Designing a minibinder against 5-formyltetrahydrofolate cyclo-ligase

The target is 5-formyltetrahydrofolate cyclo-ligase from Clostridiaceae: MFNNKKAIRNYIYNLRDNMKEEEKSLWDESIEKKLITHSLYEASSTIFIYVSFRGEVYTHNIIKNALQKNIKICVPKINKQEKIMEAYYINSMEDLEEGYFKVLEPKEYCKRTNNEDIDLIVSPGVAFDKEGGRVGYGGGFYDRFIGSLSKEIPVIALAYKFQILDKVILEDTDKKVDEILIND

The starting binder has 72 residues: LGEGLDNFYFLLARQFEGQPEIREALEELLQAVADGRATPEQVVAFVAERSGVDAELIDEELRAALEEDAAQ

In silico complex, binder last:
């Protein structure tokens, strides 16, 4: 029953505000297990993944798991001047520091990823539908990042079950995800 | 709100997860700026005090949002 993306975002933020720490932890563990056992994850040499912030599905253990398996991990860093998201390699969580709006970002010594090397994108979002529609945080960063790629790269979104709506509103520039992993 | 200020709001809404009263107050303050009843400096101070984000970064993003709306 949503007429615009603003209404969707407000609805989901209110639901995320009400998550209890225990249930979030269980839901994060459920989603993590689904991702790290997923065939696309296991087959990947290089994964681009968000570093979770606040009420997002927790990704820090997923990142550590991939690094222990010698999967290359790259994470976003915001280029404010260009208003784009860039990918940088990390070798450990210690390569991160507070950056754009206190989100953890790769430190200055981290090397820029060649986007052609990315095998899998793990995406956040605010809301999704069953057809892979995605409503993001409003900056268009993921849509522009995906749109700038010279090849098709699978996109798996991580979401809580309550973030799945019957239908979301999409614009022509919005990019769909290929799969959504939710908690049990 | 115009598209620029809406985008600015949602950039900050992420900062205020778990604090819906602060998000509501921010949206009202942004509407007041859009209506000429409040100043951009009041928004910067409000956000910096409550988020710990650098005031210069907040100001930079707010100015960009206001310029976007003015270009409409």
């Amino acid at each position: 029953m949503f007429n615009n993306k603003k209404a969707i975002r407000n609805y989901i933020y209110n639901l995320r505000d009400n998550m209890k720490e225990e249930e979030k932890s269980l839901w994060d563990e459920s989603i993590e297990k689904k991702l790290i056992t997923h065939s696309l994850y296991e087959a990947s040499s290089t994964i681009f993944i968000y570093v979770s912030f606040r009420g997002e599905v927790y990704t820090h253990n997923i990142i550590k798991n991939a690094l222990q398996k010698n999967i290359k991990i790259c994470v976003p860093k915001i280029n404010k001047q260009e208003k784009i998201m860039e990918a940088y390699y990390i070798n450990s969580m210690e390569d991160l520091e507070e950056g754009y709006f206190k989100v953890l970002e790769p430190k200055e010594y981290c090397k820029r990823t060649n986007n052609e090397d990315i095998d899998l994108i793990v995406s956040p979002g605010v809301a999704f539908d069953k057809e892979g529609g995605r409503v993001g945080y409003g900056g268009g960063f993921y849509d522009r990042f995906i749109g700038s790629l010279s090849k098709e790269i699978p996109v798996i979104a991580l979401a809580y079950k309550f973030q799945i709506l019957d239908k979301v509103i999409l614009e022509d520039t919005d990019k769909k995800v290929d799969e959504i992993l939710i908690n049990d | 709100l115009g598209e620029g200020l809406d985008n600015f709001y949602f950039l900050l809404a992420r900062q205020f997860e778990g604090q819906p009263e602060i998000r509501e107050a921010l949206e009202e303050l942004l509407q007041a700026v859009a209506d000429g009843r409040a100043t951009p400096e009041q928004v910067v101070a409000f956000v910096a005090e409550r988020s710990g984000v650098d005031a210069e970064l907040i100001d930079e993003e707010l100015r960009a949002a206001l310029e976007e709306d003015a270009a409409q």

On the target, the site combines a largely polar helical face (Lys6, Arg9, Asn10, Tyr13, Asn14, Arg16, Asp17) with aromatics on nearby loops and a strand (Phe53, Tyr100, Phe101, Tyr137), bordered by charged Arg54, Glu56, Lys80 and Lys102. Every structure here is computed rather than measured, as is every gain, loss or tie. Each mutant is compared with the baseline, the best design so far, and residues are the binder's unless assigned to the target.

1. R14K+G18S. Arg14 lies against target Phe53 and Tyr137 and forms a salt bridge with target Glu56; the Gly18 backbone hydrogen-bonds to target Asp17. The calculation disfavors this mutant. Lys14 and Ser18 preserve those interactions, so the contacts leave the loss unexplained.

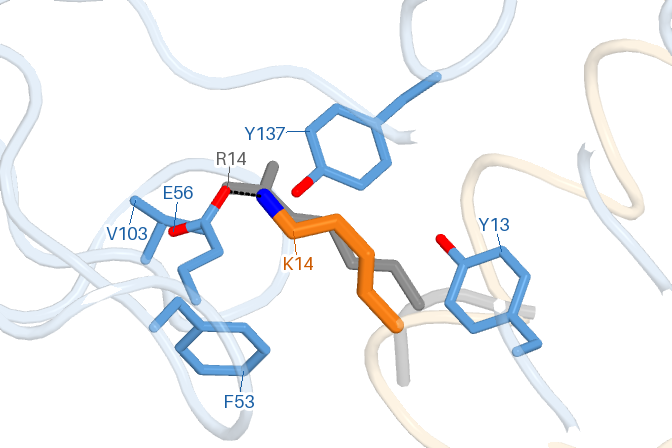
R14K, old side chain gray and new orange, with target Phe53, Glu56 and Tyr137 in blue. Dashes in these pictures mark polar contacts in a single prediction; only those that persist from model to model count as bonds in the text.

2. Q15N+L57R. Gln15 contacts target Phe53 and Phe101 and hydrogen-bonds to target Arg54 and Phe101, while Leu57 rests on target Lys80, Tyr100 and Phe101. The calculation is indifferent, and the baseline stays. Asn15 keeps the hydrogen bonds, and Arg57 sits near the like charge of target Lys80. Both shed some aromatic packing, apparently at little net cost.

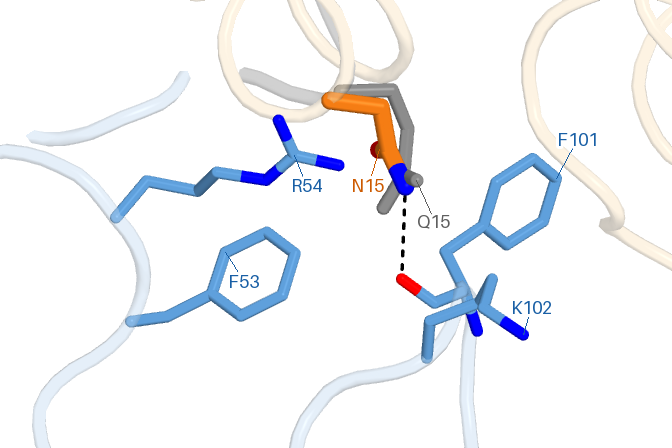
Q15N beside target Phe53, Arg54, Phe101 and Lys102.

3. R14F+R23I. Arg14 pairs with target Glu56, and Arg23, on helix 2, bonds to target Asn14 and Asp17. This mutant is strongly disfavored. No reliable pose emerges; losing both salt bridges is a plausible cause, though neither edit is isolated.

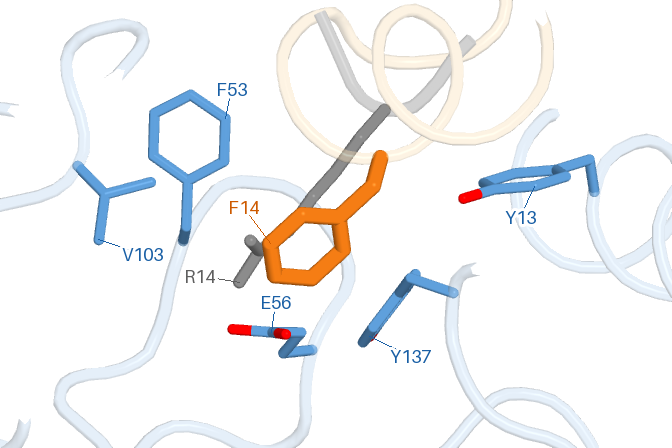
R14F laid onto the baseline pose, near target Phe53, Glu56 and Tyr137.

4. G18N+Q19Y. In the loop after helix 1, Gly18 bonds through its backbone to target Asp17, which Gln19 only grazes. The calculation heavily disfavors the pair and cannot place the binder with confidence. Perhaps this turn cannot accommodate two larger side chains.

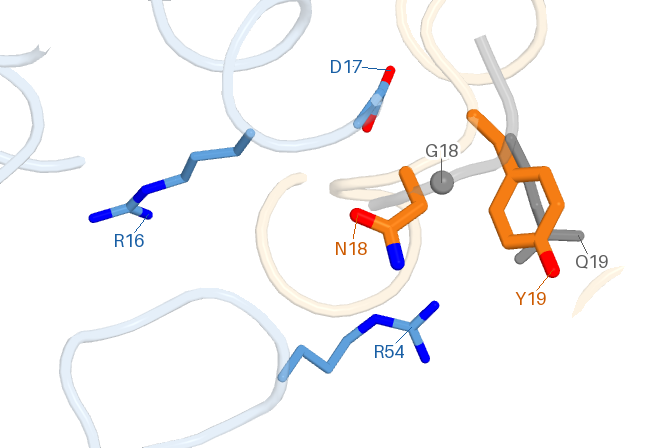
G18N+Q19Y with target Arg16, Asp17 and Arg54.

5. Y9F+E60A. Tyr9 brushes target Asn10, and Glu60 forms a salt bridge with target Lys80. The result is neutral, so neither edit is kept. Phe9 remains peripheral and Ala60 makes no lasting contact, suggesting that this salt bridge is dispensable.

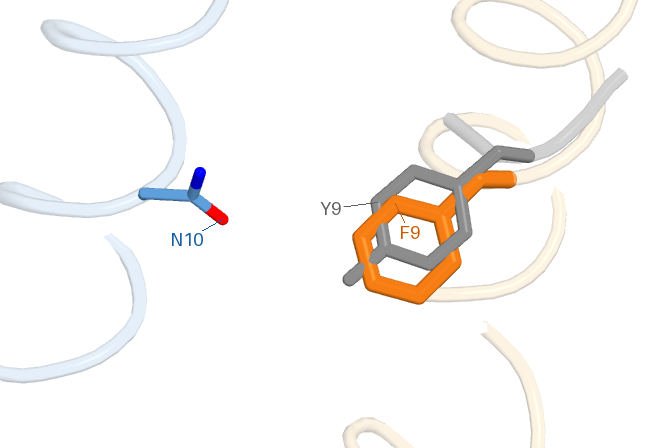
Y9F next to target Asn10.

6. E17D+G52Q. Glu17 pairs with target Arg16, leans on target Tyr13 and Arg54, and bonds to the backbone of target Gly55; Gly52 skims target Lys102. Neither favored nor disfavored, the mutant is set aside. The shorter acid keeps its partners but lies near the like charge of target Asp17, and Gln52 stays marginal. New packing by Pro20 and Arg23 may offset any repulsion.

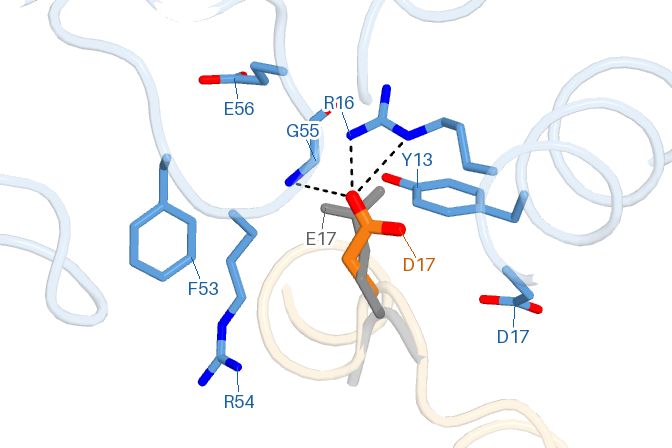
E17D among target Tyr13, Arg16, Asp17, Arg54 and Gly55.

7. R23A+E61A. Arg23 engages target Asn14 and Asp17; Glu61, on helix 4, lies against target Tyr100 and Phe101 and hydrogen-bonds to the tyrosine. The calculation strongly disfavors the double alanine. There is no dependable pose, possibly because anchors on two separate helices disappear together.

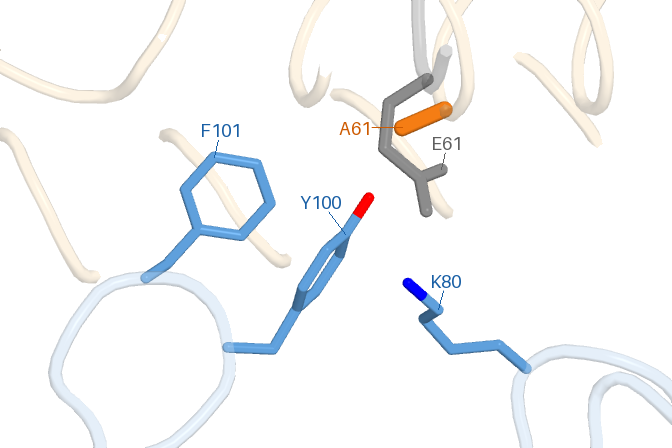
E61A facing target Lys80, Tyr100 and Phe101.

8. F10M+E61T. Phe10 covers target Lys6, Arg9 and Asn10, while Glu61 meets target Tyr100 and Phe101. This combination is disfavored. Met10 contacts target Arg9 and Tyr13, and Thr61 reaches only target Phe101. Losing the hold on target Tyr100 may outweigh a new hydrogen bond from Tyr9 to target Asn10.

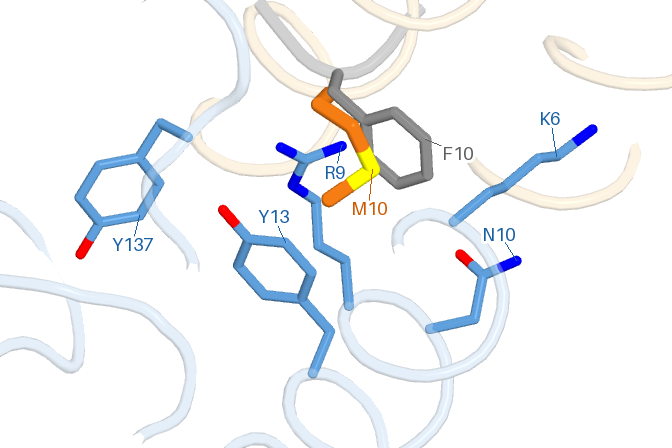
F10M with target Lys6, Arg9, Asn10 and Tyr13.

9. Y9F+R23H+E61D. Tyr9 hardly reaches target Asn10, whereas Arg23 bonds to target Asn14 and Asp17, and Glu61 to target Tyr100. The mutant is disfavored by a wide margin, and its placement is uncertain. Since Y9F is tolerated in mutant 5, suspicion falls on His23 and Asp61, both shorter than the residues they replace.

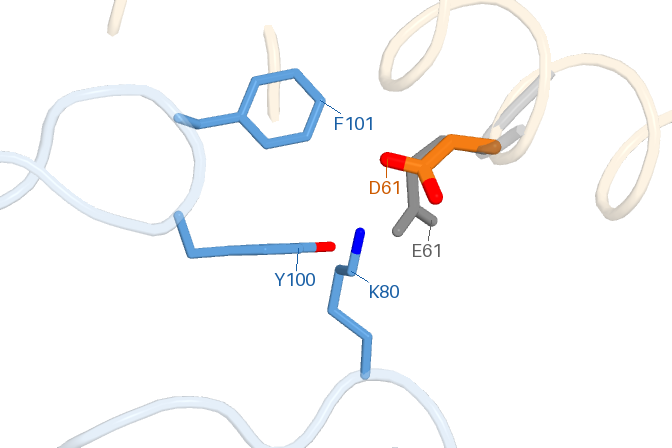
E61D laid onto the baseline pose, beside target Lys80, Tyr100 and Phe101.

10. E17Y+L57E. Glu17 holds the salt bridge to target Arg16, and Leu57 touches target Lys80, Tyr100 and Phe101. The calculation favors this mutant, which becomes the baseline. Tyr17 spreads over target Arg16, Met19, Arg54 and Gly55, while Glu57 packs against target Phe101 and hydrogen-bonds to its backbone. The broad ring, the new bond or both could repay the lost salt bridge.

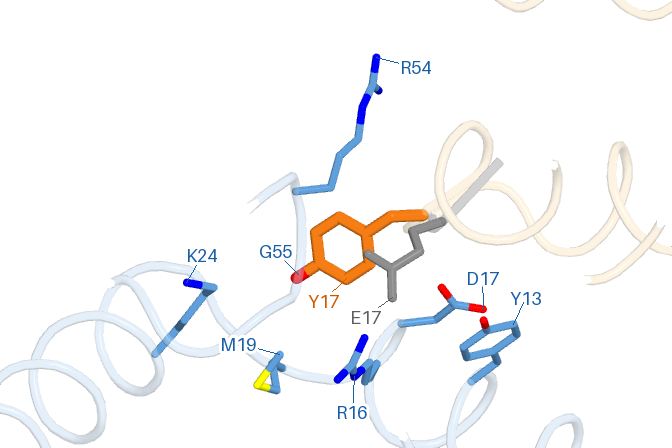
E17Y among target Arg16, Met19, Arg54 and Gly55.

11. P20F+I58A. Pro20 and Ile58 make only glancing contact with target Asp17 and Phe101, respectively. The edits are disfavored. Both replacements remain at the fringe, so the contacts explain little; the cost may lie in the binder's own fold.

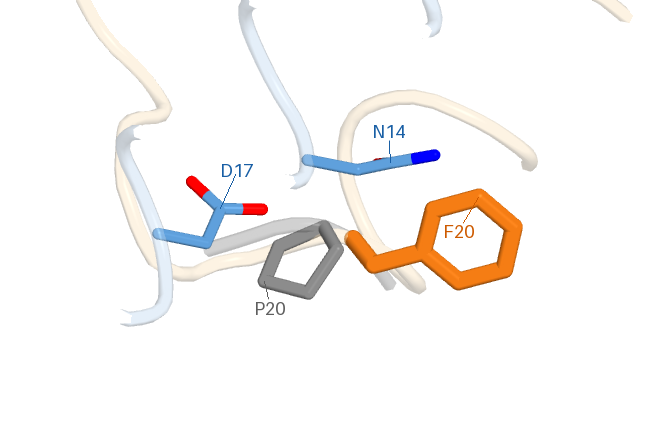
P20F near target Asn14 and Asp17.

12. F10L+E57Y. In this baseline Phe10 spans target Lys6, Arg9, Asn10 and Tyr13, and Glu57 bonds to the backbone of target Phe101. The calculation sharply disfavors the change. Leu10 retains only target Arg9, Tyr57 scarcely meets the target, and Asp6 stops packing against target Lys6. Thinner contact in both regions probably accounts for the drop.

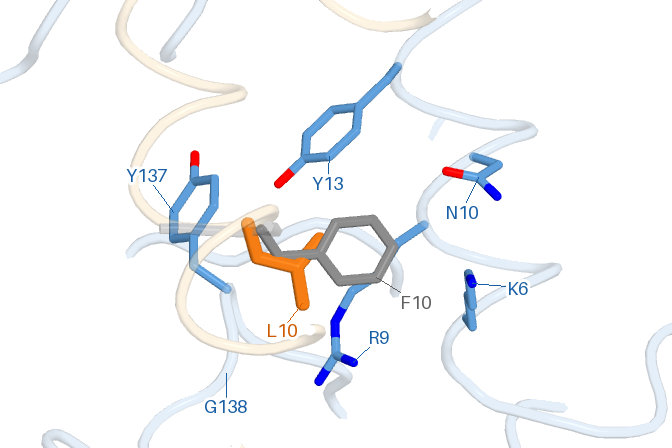
F10L with target Lys6, Arg9, Asn10 and Tyr13.

13. I58K+E60L+E61R. Ile58 grazes target Phe101, Glu60 pairs with target Lys80, and Glu61 now pairs with target Lys83 as well as contacting target Tyr100 and Phe101. This mutant is strongly disfavored, with no trustworthy pose. Making helix 4 more positive opposite the target's lysines is a likely problem.

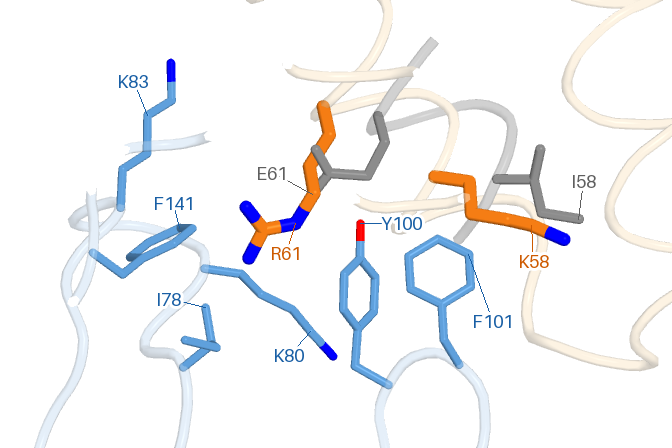
I58K+E61R near target Lys80, Lys83, Tyr100 and Phe101.

14. N7G+Q15D. Asn7 hydrogen-bonds to the backbone of target Gly138; Gln15 engages target Phe53, Arg54 and Phe101. The calculation disfavors the pair. Gly7 has no stable contact, and Asp15 trades the glutamine's interactions for a salt bridge with target Arg54. That seems insufficient compensation, and glycine may also loosen helix 1.

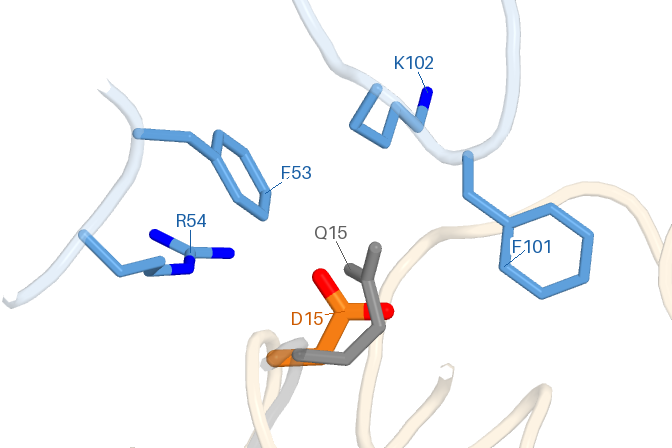
Q15D beside target Phe53, Arg54, Phe101 and Lys102.

15. P20A+R23N+E57F. Pro20 brushes target Asp17, Arg23 forms a salt bridge with it, and Glu57 bonds to target Phe101. The mutant is heavily disfavored and cannot be positioned reliably. Asparagine lacks the charge and phenylalanine the hydrogen-bonding group those contacts use, which may explain the result.

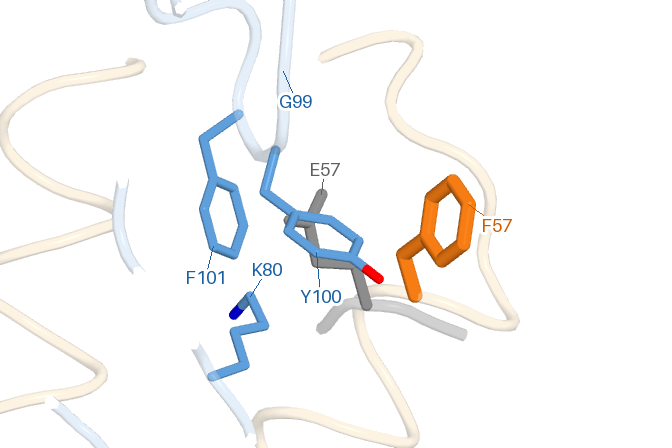
E57F with target Lys80, Gly99, Tyr100 and Phe101.

16. F10H+E61M. Phe10 lies along the target's helical face, and Glu61 bonds to target Lys83 and Tyr100. Here the calculation disfavors the edits. His10 gains a hydrogen bond to target Tyr13, but Met61 keeps only packing. Asp6 also loses its salt bridge to target Lys6, and Glu3 approaches target Glu171, so poorer charge pairing may be responsible.

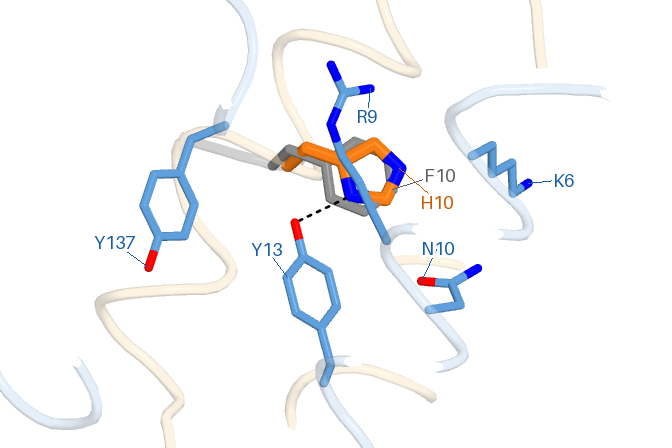
F10H among target Lys6, Arg9, Tyr13 and Tyr137.

17. F10N+Q15H. Phe10 rests on target Lys6, Arg9, Asn10 and Tyr13, while Gln15 meets target Phe53, Arg54 and Phe101. The mutant is favored, and both edits enter the baseline. Binder Asn10 hydrogen-bonds to target Tyr13 and contacts target Arg9 and Tyr137; His15 preserves the glutamine's interactions, and Tyr17 shifts its packing. A compact amide may suit the target's two tyrosines, although His15 could equally contribute.

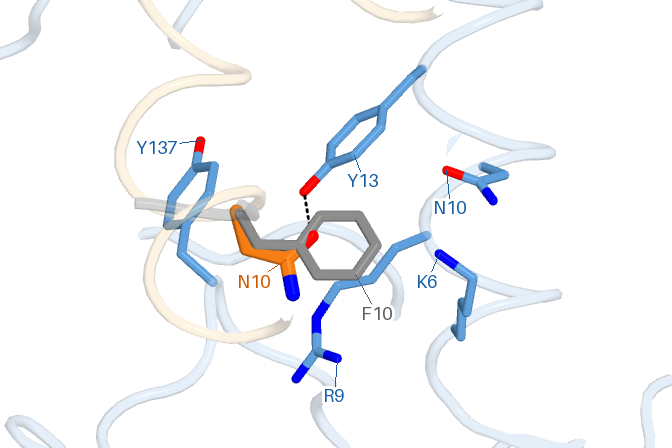
F10N among target Arg9, Tyr13 and Tyr137.

18. L11I+P20R+G52D. Leu11 sits against target Tyr100 and Phe101, Pro20 now rests on target Asp17, and Gly52 skims target Lys102. The calculation favors the trio, which is carried forward. Ile11 keeps the same partners, Arg20 contacts target Asn14, and Asp52 pairs with target Arg54 while packing against target Lys102. Helix 1 also gains hydrogen bonds to target Asn10, Tyr137 and Gly139. The added polar contacts plausibly help, but no single edit can be credited.

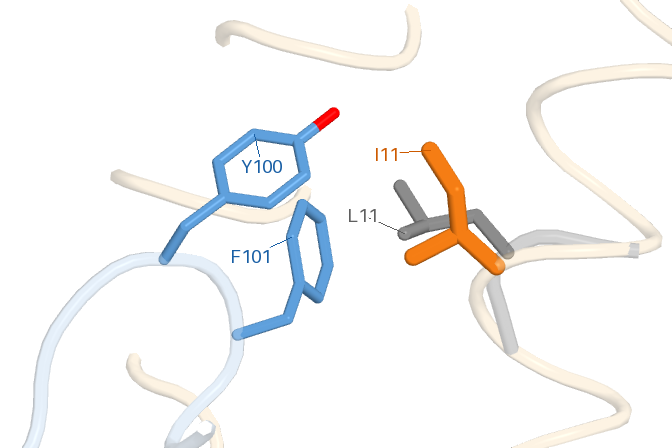
L11I against target Tyr100 and Phe101.

The best design overall is mutant 18, which carries F10N+L11I+Q15H+E17Y+P20R+G52D+L57E. It is strongly favored over the start, and its interface is predicted with confidence: LGEGLDNFYNILARHFYGQREIREALEELLQAVADGRATPEQVVAFVAERSDVDAEEIDEELRAALEEDAAQ

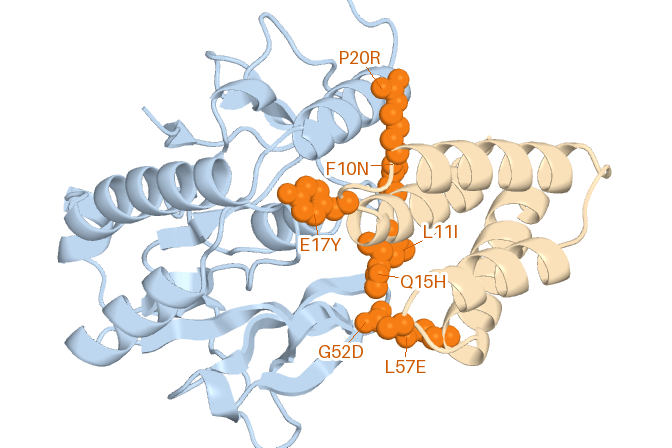
The final complex, target pale blue and binder pale orange, with side chains that differ from the start as orange spheres.

The predictions favor a binder that covers the target's aromatics and surrounds them with polar contacts. Aliphatic Ile11, Leu12 and Val53 gather around target Phe101, while Arg14 lies on target Phe53 and Tyr137 and pairs with target Glu56. Arg23 reaches target Asn14 and Asp17, and glutamates at 57 and 61 hydrogen-bond to target Phe101 and Tyr100, respectively. Every mutant replacing Arg14, Arg23 or Glu61 is disfavored, though always alongside other edits.

The favored combinations also put a small amide at 10, a neutral hydrogen-bonding residue or histidine at 15, tyrosine at 17 and an acid at 52, and they retain Asn7. Tyr9 and Glu60 look more negotiable. For predicted binding, the changes to avoid are aromatics at 57, added bulk at 18 and 19, an acid at 15 together with glycine at 7, and a cluster of positive charge on helix 4 facing target Lys80 and Lys83.